Scientist: The target is a glycerophosphoryl diester phosphodiesterase from Planctomycetota, with this sequence: MRERIANTISYVLVFACITLGMQLKWASKSPNPAEWNAYSPLANAHLYESLNPARPVAMPVVSHRGGVVPGIHEAGTLARLDYNYSQGQRIFELDFSWTSDEQIVVKHDWNERSVIPTLDEYLAESPEDNTSLTMVYDWLATHPDAFIVTDCKKRSLEGAARIRMERPELVPQFILQIYQLKDYDLVQSQGFRNVILTLYRCLPDAPASSIADFMRSHDLFALTIPKKRAGDKELIKAATDAGVPVYAHTVNDSEMLASLLQEGIFGVYSDELNIGITEVAAITSTAAKR

The starting design is an 86-residue minibinder: MEEEVLLRQLENILRQLVKQAVMAYAEKEITEEEYESANRQILENFEEIVRELFKDSPNLEEKLEKIREVFKESVEYFKERAKKLR

Predicted complex (target, then binder):
Amino acid sequence: MRERIANTISYVLVFACITLGMQLKWASKSPNPAEWNAYSPLANAHLYESLNPARPVAMPVVSHRGGVVPGIHEAGTLARLDYNYSQGQRIFELDFSWTSDEQIVVKHDWNERSVIPTLDEYLAESPEDNTSLTMVYDWLATHPDAFIVTDCKKRSLEGAARIRMERPELVPQFILQIYQLKDYDLVQSQGFRNVILTLYRCLPDAPASSIADFMRSHDLFALTIPKKRAGDKELIKAATDAGVPVYAHTVNDSEMLASLLQEGIFGVYSDELNIGITEVAAITSTAAKR
Amino acid sequence: MEEEVLLRQLENILRQLVKQAVMAYAEKEITEEEYESANRQILENFEEIVRELFKDSPNLEEKLEKIREVFKESVEYFKERAKKLR
Repeated sequence: MRERIANTISYVLVFACITLGMQLKWASKSPNPAEWNAYSPLANAHLYESLNPARPVAMPVVSHRGGVVPGIHEAGTLARLDYNYSQGQRIFELDFSWTSDEQIVVKHDWNERSVIPTLDEYLAESPEDNTSLTMVYDWLATHPDAFIVTDCKKRSLEGAARIRMERPELVPQFILQIYQLKDYDLVQSQGFRNVILTLYRCLPDAPASSIADFMRSHDLFALTIPKKRAGDKELIKAATDAGVPVYAHTVNDSEMLASLLQEGIFGVYSDELNIGITEVAAITSTAAKR
Repeated sequence: MEEEVLLRQLENILRQLVKQAVMAYAEKEITEEEYESANRQILENFEEIVRELFKDSPNLEEKLEKIREVFKESVEYFKERAKKLR
């Protein structure tokens, strides 16, 4: 643990210095792929693409359900991940559900079914689109700078344990959403260091002071709030001071994003937006002119 | 205003990195010397980022002072946690 954490911090800092001060000589060591596009190479290369996978740094956009693929209604999960990764996204939120044979697939829920399928039945229903957790593992293994924010409606702690058991080396690339404060220690005990506290489900009206107290003693990757709470300056300041970026969920309108950024919100979960740090300035400038 | 929002985003990321370094030190994953080196490198890196991104801004020095202030505040914010865990 100590050597891995120290190496992670050193790796980030060394790469950032290479990118900024000695870019020409060190650019060939950067994992800066040819498909990098919408982000400034200066701001994004050292903050996002070069970070150790065990230590994600928040981006302004979390791609909700992997994001959309233009012109394709309800594209399959891997197509969504591939497209939006090519657009510069690195943090993706996915829904997970359990099959009848105790496997995990990308699926919001089974509410419209009388019988929950097995894994093989589910995959066979739409081989091009339907996606298992194992297929997500394979995708992450070839995208070490990408991260999955989990949303597992049922048996989420068992889901975390399954990931830990099946692919412990990929645990750093999973960011677990929790909905209750008491779940923090449970997921931490399984080795998940990257945790989002999401307020809208169980804690929509939790006092800012209570959340602030929690953040003083617990490390969160992020705090996700309902849009209606975006004006809560006390909560936003408390999270910001604690090094915890605040996300609003869900935002697909760039003018709304610009308004939220001006209120001090760090970012959003979005189906459609793909925005890096440097584009934040362009979005807010355009909104200010209107 | 766009520079102000961009600077605020950088300040947020800076605080995240300071938190990561403090947590590693507080959990005894790195030595005090490694922690001090990491903090020094974080600050120097963000000063360079601010200089590059805002090189044509008439307020560059104010932005650099703001980054230094945020860094200092962030280190102080985690000081109690680091001391308690060590």

How does it sit?

Colleague: Every structure and outcome here is a computer prediction, with nothing measured at the bench. The binder's first helix makes most of the contacts. Its Gln9, Asn12 and Ile13 gather around target Phe266, Gln16 hydrogen-bonds to the backbone of target Ala58, and Lys19 forms a salt bridge with target Asp219. Its third helix rests against the target near Arg216 and Ala242.

Scientist: Is K19W/E29R/I42M predicted to bind less or more avidly than this parent?

Colleague: Far less avidly. Binder Lys19 pairs with target Asp219 and hydrogen-bonds to the backbone of Leu220 and Gly243. Tryptophan still reaches Asp219 but loses the charge pairing and both backbone bonds, which probably costs more than the mutations at 29 and 42, where there is little contact.

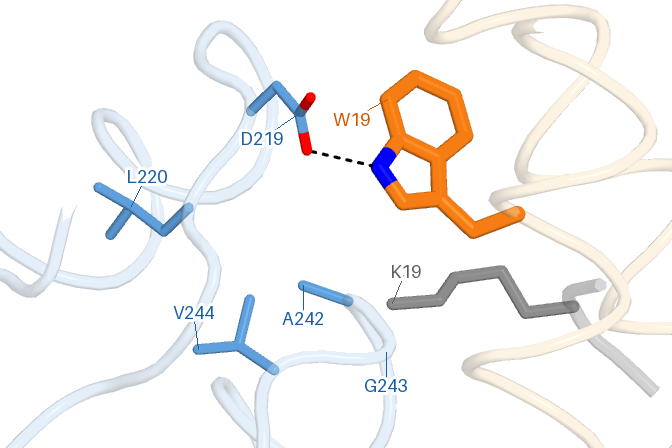
K19W near target Asp219, Leu220 and Gly243, with the old side chain gray, the new one orange and target residues blue. Here and below, any dashes link polar atoms that lie close in one sampled model; a bond that most other predictions lack is treated as absent in the text.

Scientist: True or false: I13Y/E29D would boost predicted affinity.

Colleague: False; it stays about level. Tyrosine keeps the isoleucine's contact with target Phe266 and trades Ile277 for Val57, so there seems to be room for a ring. Neither acid at binder position 29 engages the target. The parent stays.

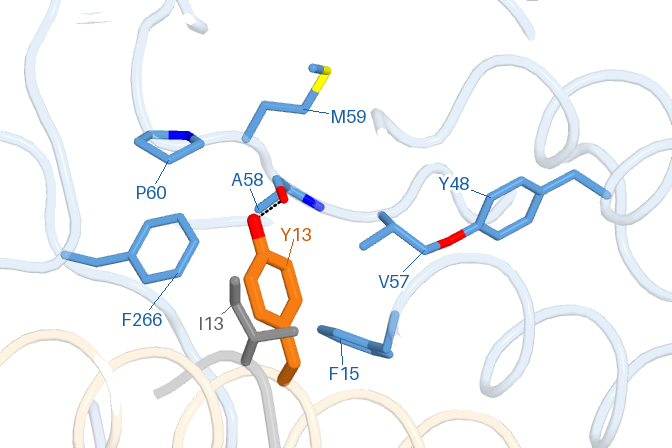
I13Y beside target Val57 and Phe266.

Scientist: Does N12D/K19R/R81L reduce predicted affinity?

Colleague: Yes, sharply. Arginine at 19 keeps the salt bridge to target Asp219 but loses lysine's backbone bonds, hinting that charge alone is insufficient. However, binder Asp12 also lets go of target Pro245, and Leu81 cannot make arginine's bonds to the backbone of Met215 and Arg216, so the blame may be shared.

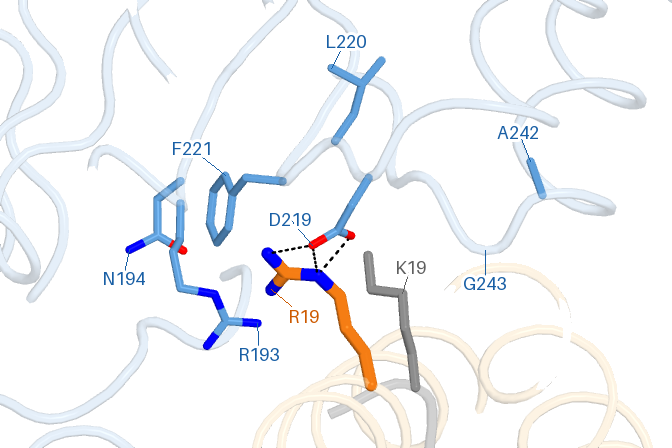
K19R with target Asp219, Leu220 and Gly243.

Scientist: Would A21L/E29L/A38D be expected to outcompete the parent?

Colleague: No, plausibly it would lose. None of the original residues holds the target, and the new Asp38 even hydrogen-bonds to target Trp26. The binder moves and the start of its first helix loses contacts with target Ile277, Thr284 and Ser285, but which mutation causes that is unclear.

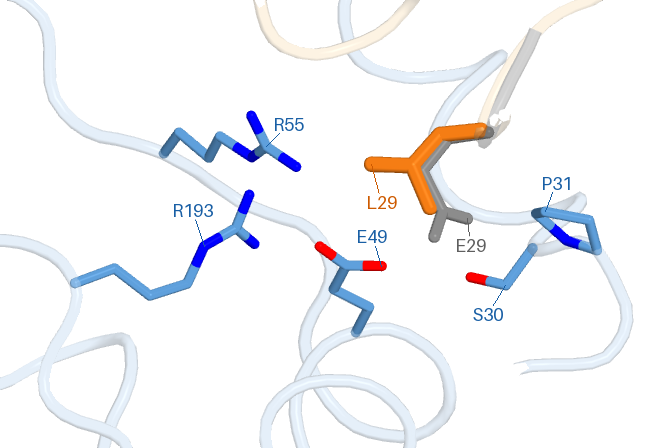
E29L near target Glu49, Arg55 and Arg193, with the old binder laid onto the new pose.

Scientist: Should Q20N/S37E bind less or more avidly?

Colleague: More avidly, by the prediction, so it becomes the parent. Binder Gln20 only leans on target Arg55, whereas the shorter asparagine also hydrogen-bonds to the backbone of Arg55 and Pro56. Binder Leu17 now reaches target Val57, and Glu29 bonds to Asn52. Position 37 stays off the target, making Asn20 the likelier cause, though it isn't tested alone.

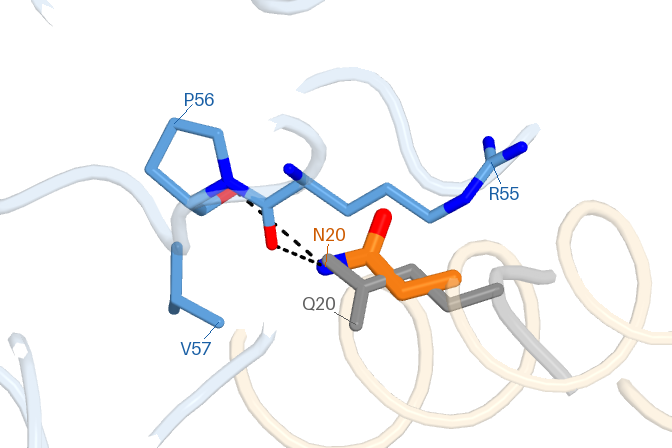
Q20N beside target Arg55, Pro56 and Val57.

Scientist: True or false: M23E/I49L/Y77E would raise computed affinity.

Colleague: False; it goes down. Replacing binder Met23 with glutamate gains a salt bridge to target Arg55 but puts a negative charge beside Asp219. Glu77 loses the tyrosine's contacts with target Arg216, Asp241 and Ala242, while Leu49 only grazes Val14. Repulsion and lost packing may outweigh the new bridge.

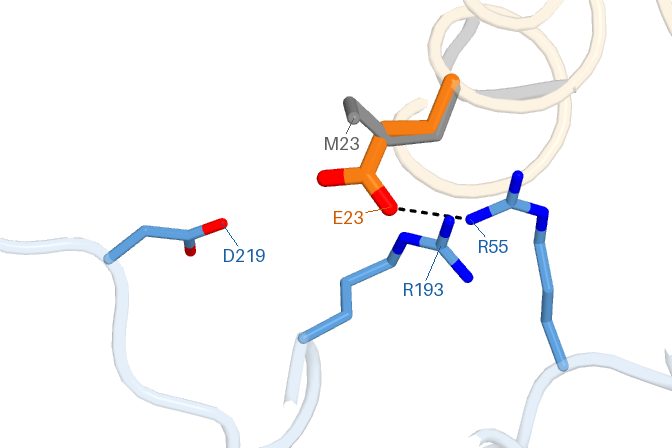
M23E with target Arg55, Arg193 and Asp219, the old binder laid onto the new pose.

Scientist: Does A24K/E34D/R81Q lower the expected affinity?

Colleague: Yes, greatly. Positions 24 and 34 only brush the target before and after, and 81 swaps contact with target Ser217 for a bond to the Met215 backbone. Those changes hardly explain it, though as the binder resettles, its Lys19 stops nestling against target Asp219 and Gly243.

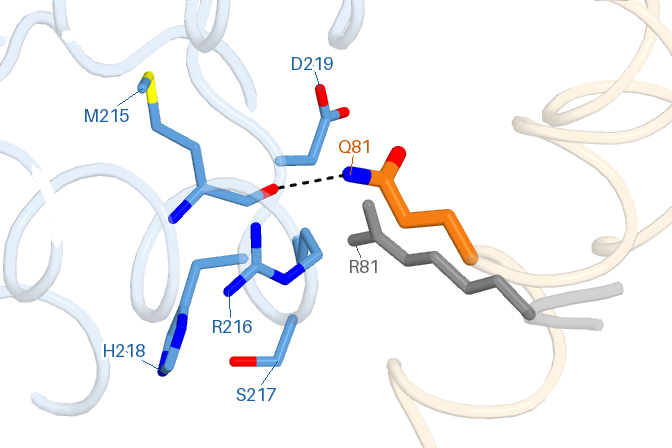
R81Q near target Met215, Arg216 and Ser217.

Scientist: Would Q9D/N20D/E27K outcompete the parent in the prediction?

Colleague: No, it would lose badly, and it can't be placed reliably on the target. In the parent, the amides of Gln9 and Asn20 bond to target backbone, and aspartate has no hydrogen to donate in their place. Lysine at 27 also reverses a charge that pairs with target Arg55 and Arg193. Any of these could contribute.

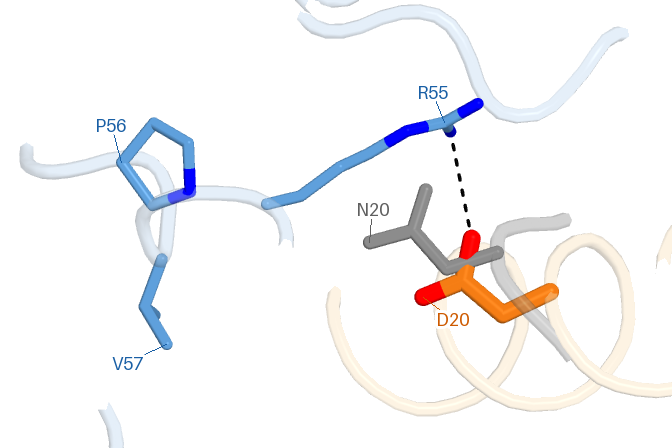
N20D with target Arg55, Pro56 and Val57.

Scientist: Is R8N/Q16V/Y77Q modelled as binding less or more avidly?

Colleague: Much less avidly. Binder Val16 still touches target Pro245 but cannot make glutamine's bond to the Ala58 backbone. Asn8 loses arginine's bond to target Leu261, and Gln77 exchanges the ring's broad contact for a bond to the Asp241 backbone. Several anchors change together, so I can't single one out.

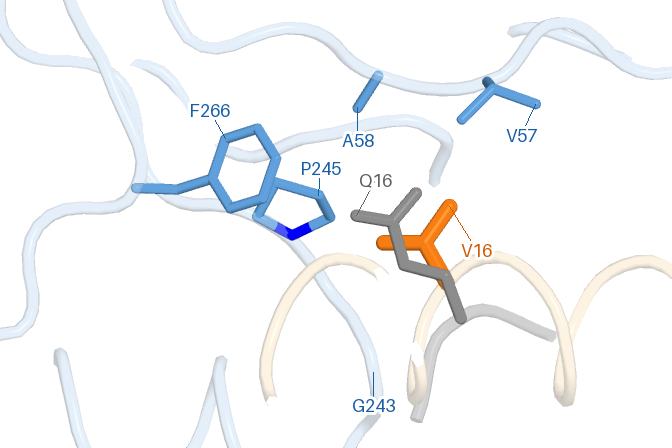
Q16V near target Ala58, Pro245 and Phe266.

Scientist: True or false: Q16S/E27R would improve predicted affinity.

Colleague: False; it falls steeply. Serine at 16 loses target Ala58 and Pro245. Like valine, it is probably too short to do glutamine's job. Binder Arg27 finds target Asp219, but gives up glutamate's two salt bridges and brings a positive charge close to Arg193.

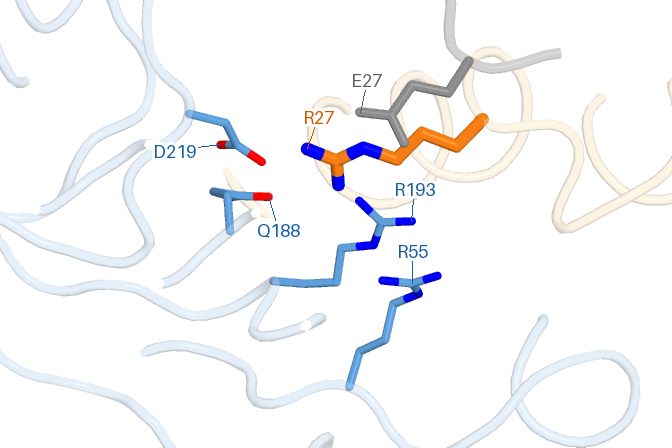
E27R among target Arg55, Arg193 and Asp219.

Scientist: Does L6Y/N20L/R81S reduce computed affinity?

Colleague: Yes, it does, and the binder adopts a different pose. Leucine at 20 lies against target Tyr48, Leu51 and Asp219 but cannot make asparagine's backbone bonds, which may be what positions the helix. Binder position 6 also leaves target Ile277, while 81 moves from Ser217 to a hydrogen bond with Arg216.

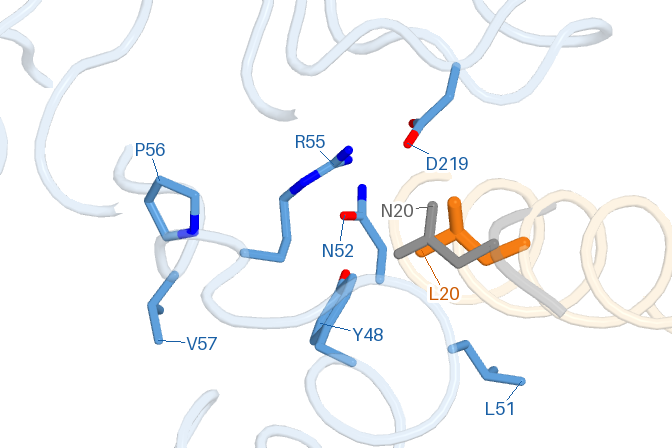
N20L near target Tyr48, Leu51, Arg55 and Pro56.

Scientist: Would N12L/R15S/E52I be predicted to outcompete the parent?

Colleague: No, it would lose by a wide margin. Binder position 12 keeps target Phe266 but trades Pro245 for Gly243, Ser15 loses arginine's contact with Thr240, and Ile52 only skims Met22 and Trp26. Binder Gln16 and Lys19 lose contacts too, suggesting that the middle of the helix is unseated.

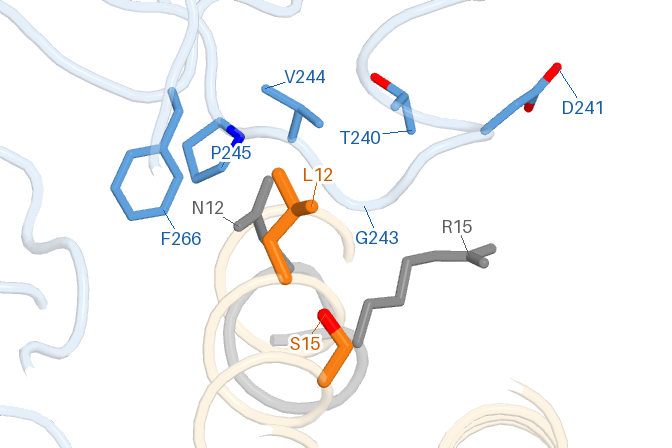
N12L and R15S near target Thr240, Pro245 and Phe266.

Scientist: Would you expect R8Q/K19F/E29G to bind less or more avidly?

Colleague: Far less avidly in the prediction, with no dependable placement. Phenylalanine can supply neither the charge nor the hydrogen bonds of binder Lys19. Glycine removes the side chain that links parent Glu29 to target Asn52, Arg55 and Arg193, and the arginine bonded to target Leu261 goes too. The result fits the other Lys19 replacements without isolating that position.

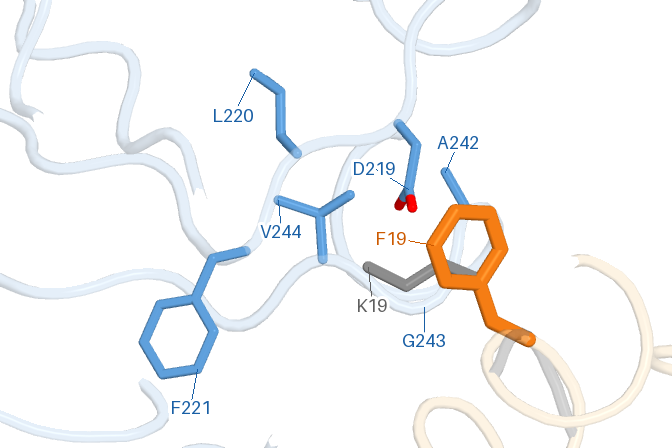
K19F near target Asp219, Leu220 and Gly243, with the variant laid onto the earlier design's pose.

Scientist: True or false: Q9L/L53V/Y77M would boost modelled affinity.

Colleague: False; it holds roughly level, and the parent stays. Binder Leu9 loses a backbone bond yet still sits against target Phe266, Met77 keeps Ala242, and position 53 remains off the target. Nonpolar contact may suffice at 9 and 77, perhaps helped by new contacts from binder Phe78 and Arg81.

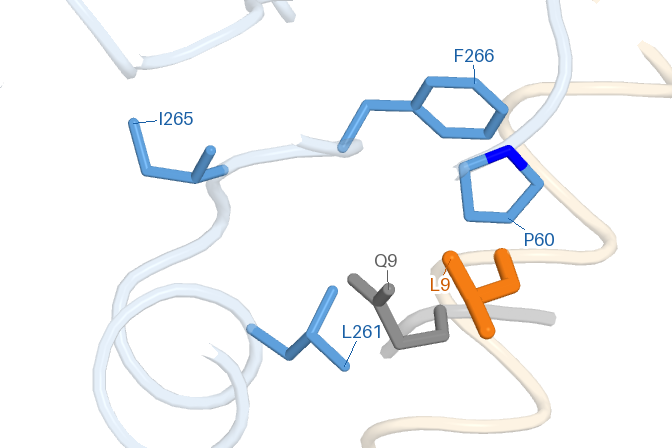
Q9L beside target Leu261, Ile265 and Phe266.

Scientist: Does R8Q/L17H/F78Q reduce the predicted affinity?

Colleague: No, it raises it, and this design becomes the parent. Histidine at 17 keeps leucine's contact with target Val57 and adds a bond to the Leu47 backbone. Glutamine at 78 bonds to the backbone of target Ala242, which phenylalanine only touches. Binder Leu6 also gains target Pro41 and Leu42. Together these may outweigh the bonds lost from binder position 8 to Leu261 and from Lys19 to Gly243, and Glu27's lost bridge to Arg55.

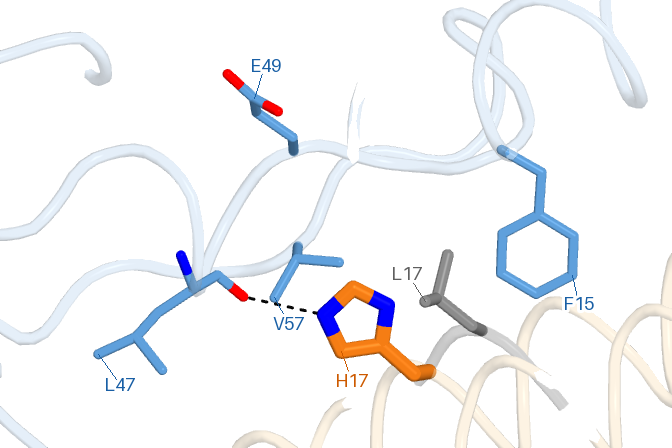
L17H with target Leu47 and Val57.

Scientist: Would A24E/E27T/E48F be expected to outcompete the parent?

Colleague: Plausibly not; they look evenly matched, so the parent stays. Binder Glu24 gains a bond to target Asn52 and Phe48 reaches Trp26, without evident benefit. Glu27 only grazes target Arg55 in this parent, which may be why threonine is tolerated.

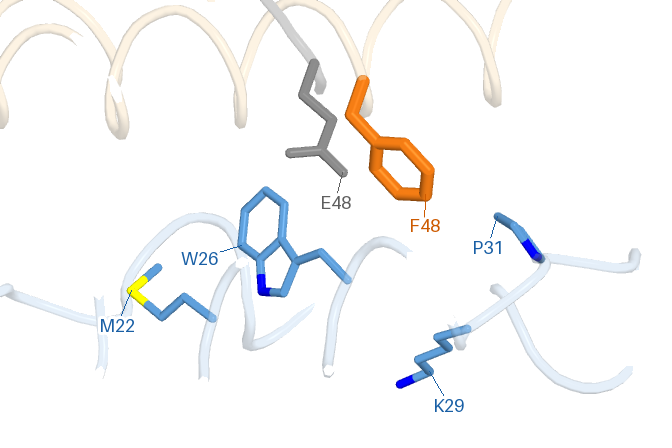
E48F near target Met22 and Trp26.

Scientist: Which design is best overall?

Colleague: The one carrying R8Q/L17H/Q20N/S37E/F78Q. It is predicted to bind far better than the start, with a confidently modelled interface in which its second helix also meets target Tyr11, Phe15, Met22 and Trp26. Its sequence is: MEEEVLLQQLENILRQHVKNAVMAYAEKEITEEEYEEANRQILENFEEIVRELFKDSPNLEEKLEKIREVFKESVEYQKERAKKLR

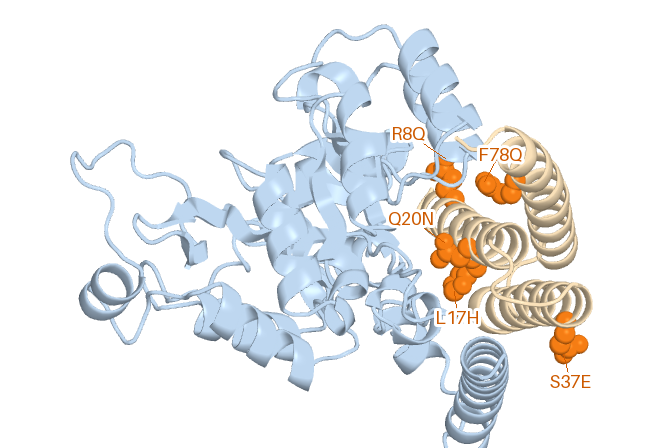
The final complex, with the target pale blue, the binder pale orange and side chains that differ from the start as orange spheres.

Scientist: What does this target want from a binder?

Colleague: The predictions favor side chains that hydrogen-bond to its exposed backbone, though mutations come in groups, so individual credit is inferred. On the binder, that means Gln16 for target Ala58, His17 for Leu47, Asn20 for Arg55 and Pro56, and Gln78 for Ala242. Lys19 suits the junction of target Asp219 and Leu220, and Glu29 complements Arg55 and Arg193.

Around target Phe266, binder position 9 accepts glutamine or leucine and 13 accepts isoleucine or tyrosine, while Asn12 and Arg15 are best kept. Tyrosine or methionine suits 77, and arginine suits 81. The predictions argue against replacing Lys19, shortening Gln16, putting aspartate or leucine at 20, and placing like charges together, as with an acid at 23 or a base at 27.